Sequence edits to a minibinder against a DUF2147 domain-containing protein

The target is a DUF2147 domain-containing protein from Alphaproteobacteria.

Target sequence: MKCLGVLAAALMCLNAAWAAPAVSEPTATGLWEQVDDKTGQPESWFSIAEKDGVYTGTVVKMFQKPGDPPPESWRCTKCEGTEKNAPVLGLALIKGMKRNGLKYEDGTIMDPRNGNVWRALMQLSPDGKELEVRGYLRFEFAGRSQMWKRLPDTAMDPPKPAPPTKGQKK

Starting binder: SEEDKEEKKLEKKYNKDLYKRVDRLAEVGKKLGYTKKGLMKFYQDDLIKLGEENGELSVDLIKKQLKKMDKLIKKVEKQ

This is the structural model for those sequences.
């Protein structure tokens, strides 16, 4: 039984075939929702894109809270360089992330409210549906994490017109 | 680079120094309800606040907080 390798090997091969199929290699590319940790309400959406091995996250939607001006009017007054006074919508807030499997490292996250640049780590879940985003000041132990949830790739698409329906004209 | 190596050495040192004090506070403050998890969260948040208020998280700010933790440890030990 133990070293009757033919039967035990066949059973182990069958068990291996069932136990661990190769995981599809998801990446952080796509659309992501950031929510308020206290209320569970959406705060913003990010589009993460890859070019030449570098991942960049652009804010593509922000949710207005009561009493705030419209998000399209928000500007990064505390940003530096070419981003100073730029509209916050469309800014690349996550920059320079390098992928190592499910980990993303060596990049930054900028907070457009105060212009502070955080060092960044991201950890993608094995099924690709959740992204832990950690911003830290200088050292990893001085940081905060959030869990972002993947959105459908179509979340920013305009709704399609309904086709005309014969017999439903009234 | 030599700056990157020095920065990693500083990170390792102060991470160790922080955890050592958190462990000690959890030990001596057990009757006060101190836990490693709660203390670690509290001091991580405090370091972030200090960095945000000062525009950077300097080694001097970290050292100052470690000294405050040492004083608290001594105070709790006397109870």
């Amino acid at each position: 039984m133990k070293c009757l390798g033919v039967l035990a090997a066949a059973l182990m091969c069958l068990n291996a075939a069932w136990a661990a199929p190769a995981v599809s290699e998801p990446t952080a590319t796509g659309l992501w929702e950031q929510v308020d940790d206290k209320t569970g309400q959406p705060e913003s959406w990010f589009s993460i894109a890859e070019k030449d091995g570098v991942y960049t996250g652009t804010v593509v939607k922000m949710f207005q809270k009561p009493g705030d001006p419209p998000p399209e009017s928000w500007r990064c007054t505390k940003c530096e360089g070419t981003e100073k006074n730029a509209p916050v919508l469309g800014l690349a807030l996550i920059k320079g992330m390098k992928r190592n499997g499910l980990k993303y490292e060596d990049g930054t996250i900028m907070d457009p409210r105060n212009g502070n640049v955080w060092r960044a780590l991201m950890q993608l879940s094995p099924d690709g549906k959740e992204l832990e985003v950690r911003g830290y000041l200088r050292f990893e132990f001085a940081g905060r994490s959030q869990m972002w949830k993947r959105l459908p790739d179509t979340a920013m698409d305009p709704p399609k017109p309904a086709p005309p329906t014969k017999g439903q004209k009234k | 680079s030599e700056e990157d190596k020095e920065e990693k050495k500083l990170e390792k040192k102060y991470n160790k120094d922080l955890y050592k004090r958190v462990d000690r506070l959890a030990e001596v403050g057990k009757k006060l309800g101190y836990t490693k998890k709660g203390l670690m969260k509290f001091y991580q948040d405090d370091l972030i606040k200090l960095g945000e208020e000062n525009g950077e998280l300097s080694v001097d700010l970290i050292k100052k907080q470690l000294k405050k933790m040492d004083k608290l440890i001594k105070k709790v030990e006397k109870q």

All structures and outcomes here come from computational prediction, and none is a laboratory measurement.

Trial 1. With I48K, predicted affinity falls sharply from the baseline, the best design so far, which is initially the starting binder. Ile48, in the binder's second helix, packs against the target's Trp118, Ala142, Gly143 and Arg144. The variant has no reliable placement, plausibly because lysine brings positive charge into a snug contact beside an arginine.

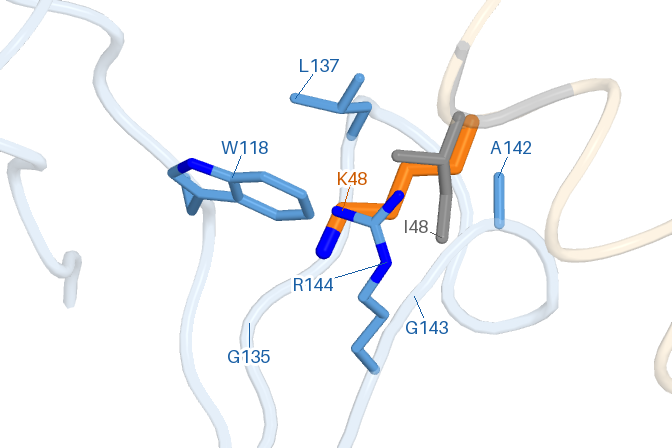
I48K overlaid on the baseline pose near target Trp118, Ala142 and Arg144, with the old side chain gray, the new one orange and target residues blue. Dashes in these pictures mark polar contacts in a single prediction; the description keeps to bonds found in a majority of the models.

Trial 2. Y14P+G51A+L57M has a strongly negative predicted effect. In the baseline, Tyr14 contacts target Phe141, Gly51 grazes target Leu137, and the backbone of loop residue Leu57 hydrogen-bonds to target Arg138. No credible complex emerges. Proline may disrupt the first helix, although the edits cannot be separated.

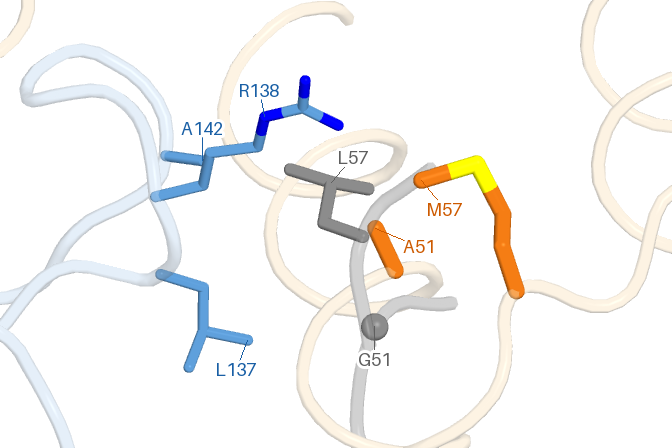
L57M and G51A overlaid on the baseline pose, with target Leu137, Arg138 and Ala142.

Trial 3. Predicted affinity falls with E7D+I48V+S58G. The binder's Asp7 keeps the salt bridge to target Arg138 but leaves Phe139, while Val48 no longer reaches target Gly143 or Arg144. Position 58 remains marginal, and the binder's Gln44 loses its hydrogen bond to the target backbone. The shorter side chains may cover the surface less well, despite some new contacts elsewhere.

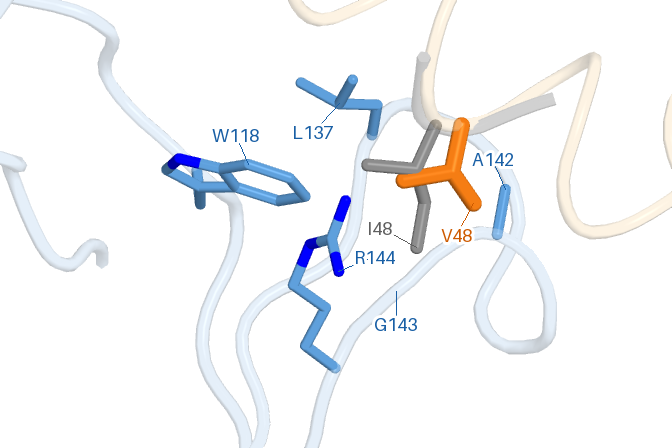
I48V with target Trp118, Ala142, Gly143 and Arg144.

Trial 4. For E7R+L47N+L57M, the predicted effect is large and negative. The binding arrangement becomes uncertain. Arginine replaces the binder's acidic partner for target Arg138, and asparagine replaces a nonpolar contact with target Phe141. Either could be costly, and a contribution from the methionine in the binder's loop cannot be excluded.

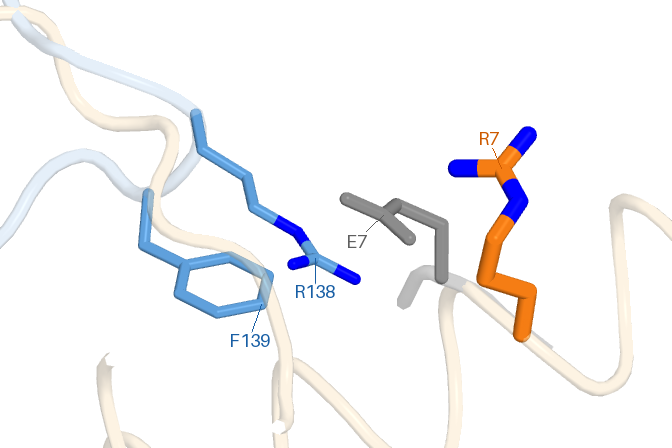
E7R overlaid on the baseline pose beside target Arg138 and Phe139.

Trial 5. E52K causes a steep fall in predicted affinity. Glu52, in the second helix, only brushes the target's Asn116, Trp118 and Leu137, so its contacts do not explain why the variant fails to dock convincingly. Charge reversal near the target's arginines is one possibility.

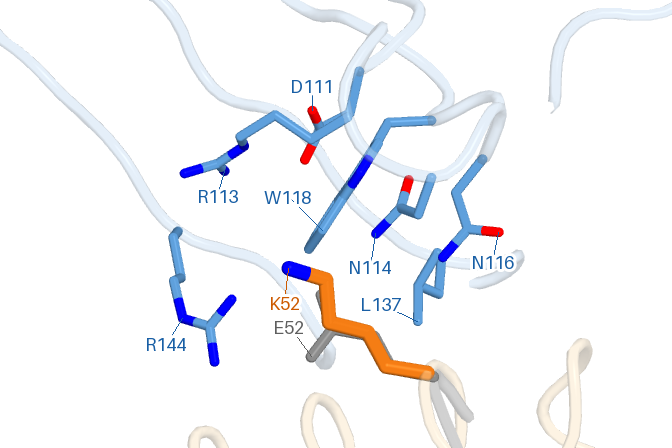
E52K overlaid on the baseline pose near target Arg113, Asn116, Trp118 and Arg144.

Trial 6. L18A raises predicted affinity and becomes the baseline. Alanine, in the first helix, still touches target Phe141. The binder's Glu11 exchanges its Phe139 contact and Glu140 backbone hydrogen bond for a salt bridge to target Arg119 and packing on Arg138, while the binder's Asn15 gains contact with Phe139. The smaller side chain may let the helix settle more favorably around Phe141.

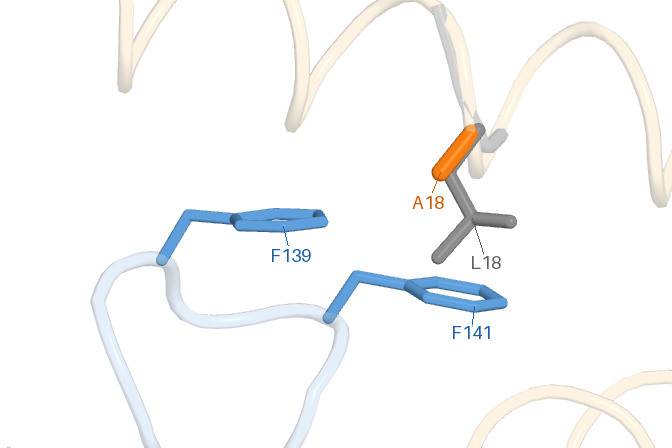
L18A beside target Phe139 and Phe141, with the old binder overlaid on the new pose.

Trial 7. The predicted effect of I48L is negative. Leucine keeps isoleucine's contacts and adds target Leu137, so lost contacts cannot account for the result. Since the two are isomers, the site appears sensitive to side-chain shape.

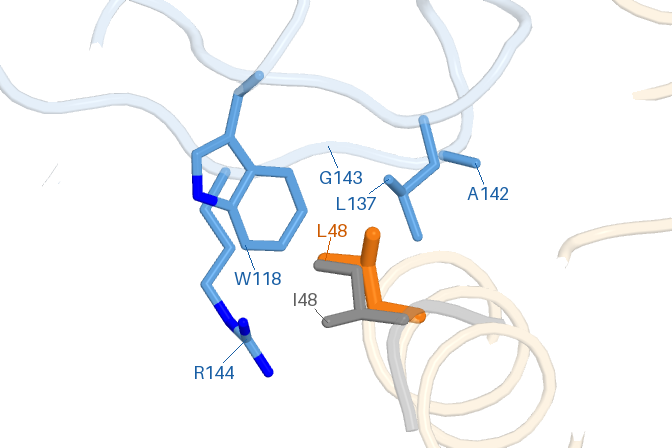
I48L with target Trp118, Leu137, Ala142 and Arg144.

Trial 8. L10F+N15D+Q44S leaves predicted affinity essentially unchanged, and the baseline stands. Position 10 makes no steady contact as either residue. The binder's Asp15 preserves asparagine's hydrogen bonds to the backbone of target Glu140 and Phe141, and now packs against Glu140 despite their like charges. Ser44 gives up packing on Phe141 but keeps the hydrogen bond to its backbone, suggesting that a smaller polar residue can serve.

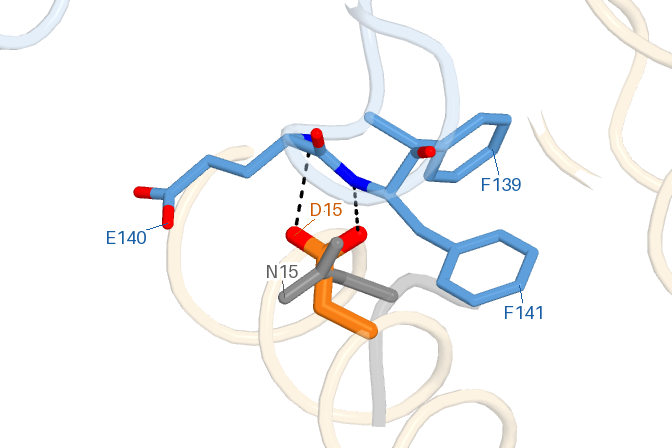
N15D with target Phe139, Glu140 and Phe141.

Trial 9. With N15M, the predicted effect is neutral, and the edit is not kept. Methionine trades the backbone hydrogen bonds and Phe139 contact for packing on target Phe141. The binder's Glu11 leaves target Arg119 and again bonds to the Glu140 backbone, which may compensate.

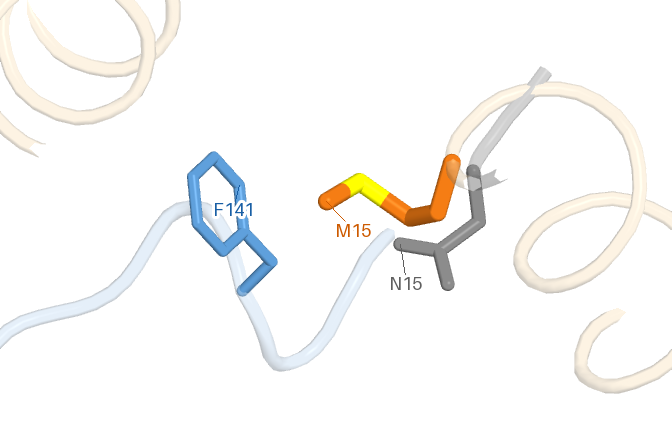
N15M beside target Phe141, with the old binder overlaid on the new pose.

Trial 10. Predicted affinity falls heavily with D45W+I48L+L57Y. No dependable complex is modelled. Tryptophan removes the binder's salt bridge from Asp45 to target Arg144, and tyrosine adds bulk where Leu57 meets target Leu137. I48L is unfavorable alone, and the other edits probably deepen the loss.

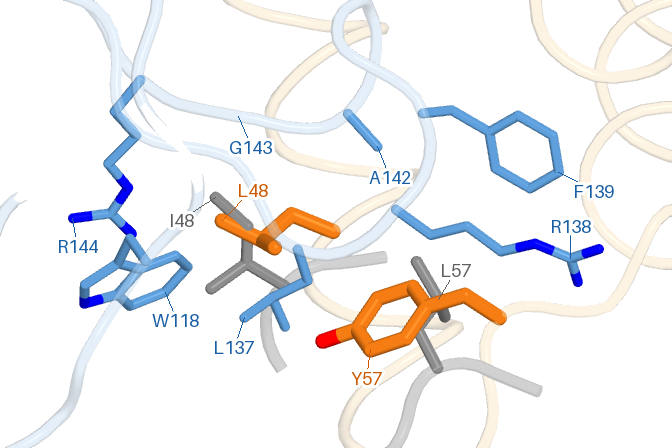
I48L and L57Y with target Trp118, Leu137, Arg138 and Arg144.

Trial 11. Y14F+N15D+S58T has a positive predicted effect, and all three edits enter the baseline. The binder's Phe14 packs against target Phe139, which tyrosine only skimmed. Asp15 retains the backbone hydrogen bonds, and Thr58 stays peripheral. The binder's Glu11 also regains Phe139, and its Glu56 forms a salt bridge with target Arg138. Better aromatic packing is a plausible cause, but no edit is isolated.

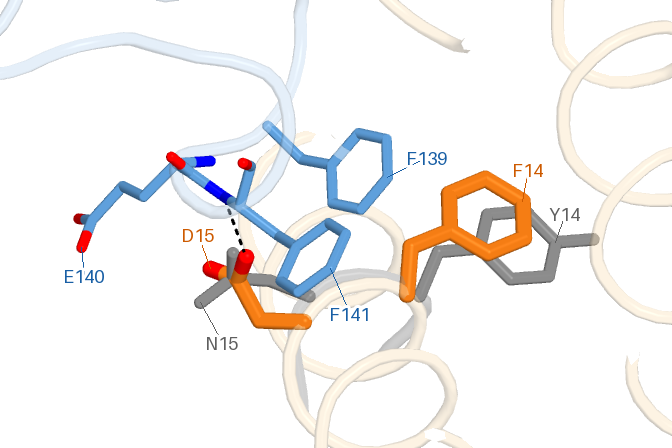
N15D and Y14F with target Phe139, Glu140 and Phe141.

Trial 12. V22D+I48R+V59I sends predicted affinity far down. The variant finds no convincing position. Aspartate places charge where the binder's Val22 meets the ring of target Phe141, and arginine at position 48 echoes the lysine of trial 1. These are likelier causes than the change at Val59, which lies at the edge of the interface.

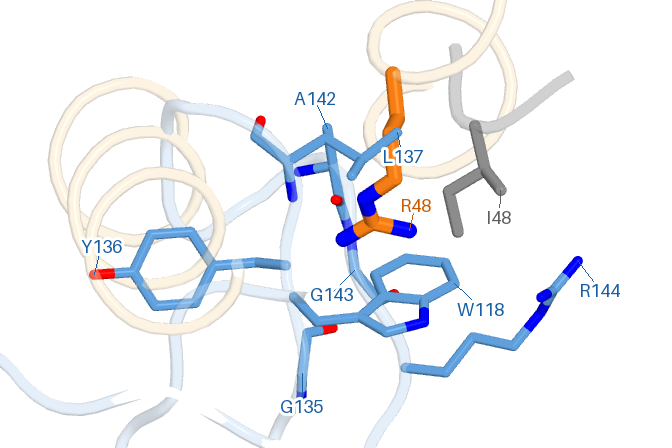
I48R overlaid on the baseline pose near target Trp118, Ala142 and Arg144.

Trial 13. The predicted effect of E11M+D15P+L57Y is strongly negative. Methionine cannot keep the binder's salt bridge to target Arg119, proline cannot make Asp15's side-chain hydrogen bonds and may bend the helix, and tyrosine may crowd target Leu137 and Phe139. With no trustworthy structure, their shares remain unknown.

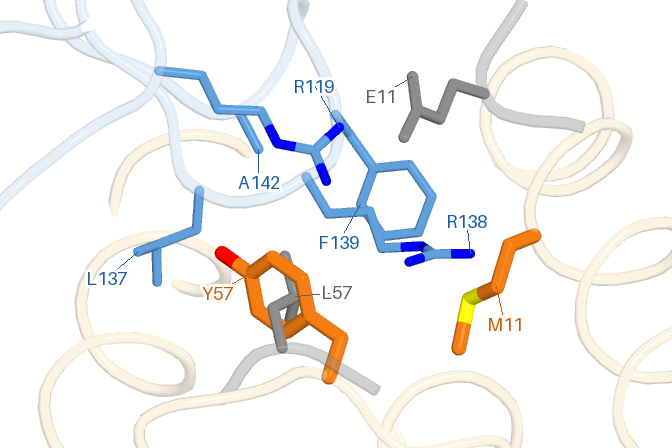
L57Y and E11M with target Arg119, Leu137, Arg138 and Phe139.

Trial 14. Y43N lowers predicted affinity greatly. Tyr43, in the second helix, lies against target Phe141, and without it the docking is unresolved. A small polar amide probably replaces neither the ring's contact surface nor its support of the binder's fold.

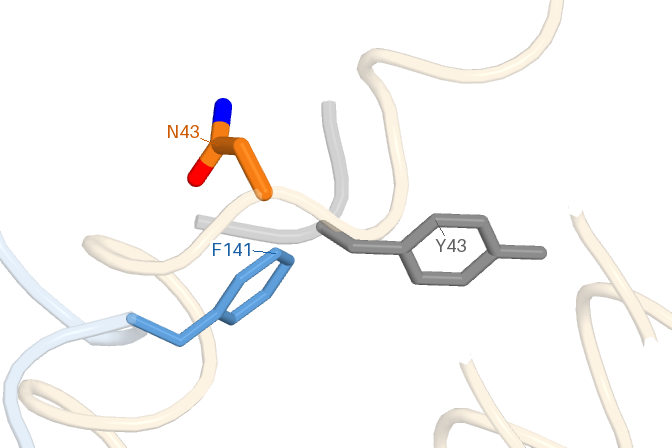
Y43N overlaid on the baseline pose beside target Phe141.

Trial 15. For Y19I, predicted affinity drops steeply. Isoleucine, in the first helix, still touches target Phe141, but the binder's Leu47 loses target Phe139 and the bridge from Glu56 to target Arg138 disappears. The tyrosine ring may shape the pocket around Phe141 in a way that a branched side chain cannot.

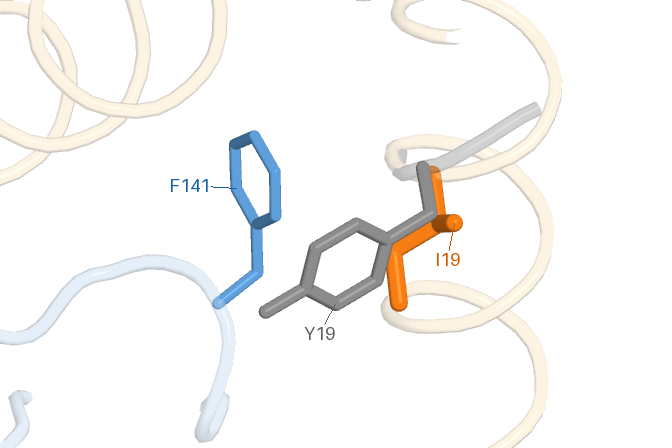
Y19I beside target Phe141.

Trial 16. Q44L has a large negative predicted effect. The binder's Gln44 both packs on target Phe141 and hydrogen-bonds to its backbone, whereas the leucine variant cannot be placed reliably. Serine, tolerated alongside other edits in trial 8, keeps that bond, so the polar group probably matters more than the packing.

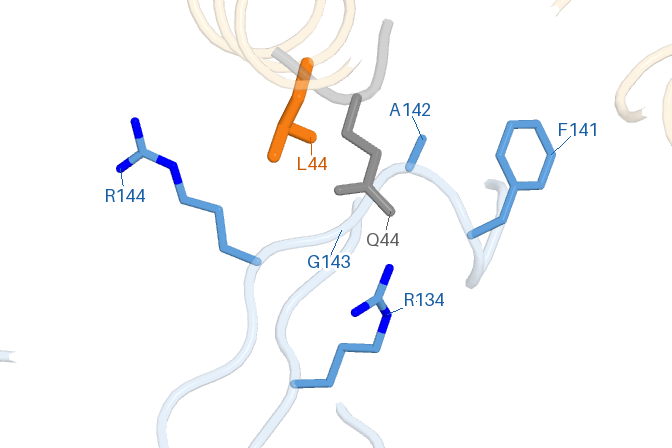
Q44L with target Arg134, Phe141 and Ala142.

Trial 17. With E7W, predicted affinity falls a long way. Tryptophan makes no lasting target contact, and target Arg138 loses its salt bridges to both Glu7 and Glu56 of the binder. This part of the target appears to reward complementary charge over nonpolar bulk.

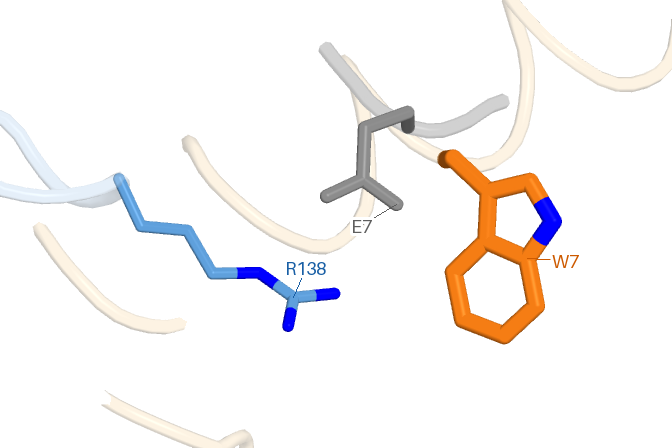
E7W beside target Arg138.

The best design overall is that of trial 11, carrying Y14F+N15D+L18A+S58T. Its interface is confidently modelled, and its predicted affinity is far above that of the starting binder.

Final binder: SEEDKEEKKLEKKFDKDAYKRVDRLAEVGKKLGYTKKGLMKFYQDDLIKLGEENGELTVDLIKKQLKKMDKLIKKVEKQ

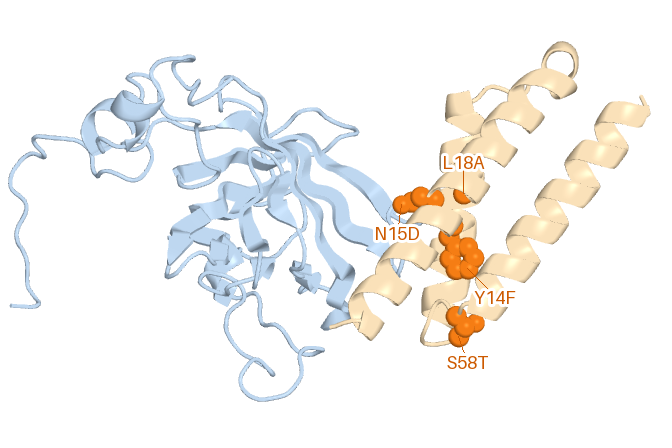
The final complex, with the target pale blue, the binder pale orange and side chains that differ from the start as orange spheres.

The predictions favor a binder that encloses the target loop from Arg138 to Ala142. Target Phe141 is best surrounded by the binder's aromatic Tyr19 and Tyr43, nonpolar Val22 and Leu47, and a small alanine at position 18. Target Phe139 rests against the binder's Phe14, Leu47, Leu57 and Ile62. Against the patch around target Trp118, isoleucine at binder position 48 is preferred to every alternative tried.

The loop's backbone favors a hydrogen-bonding side chain at binder position 44, while position 15 is more permissive. Around this core, acidic binder residues meet the target's arginines: Glu7 and Glu56 pair with Arg138, Glu11 with Arg119, and Asp45 with Arg144. The predictions argue against positive charge at binder positions 48 and 52, removing the rings at 19 and 43, and nonpolar replacements at 7 and 44. Proline in the first helix and larger residues at 57 also look unfavorable, although these appear only in combination with other edits.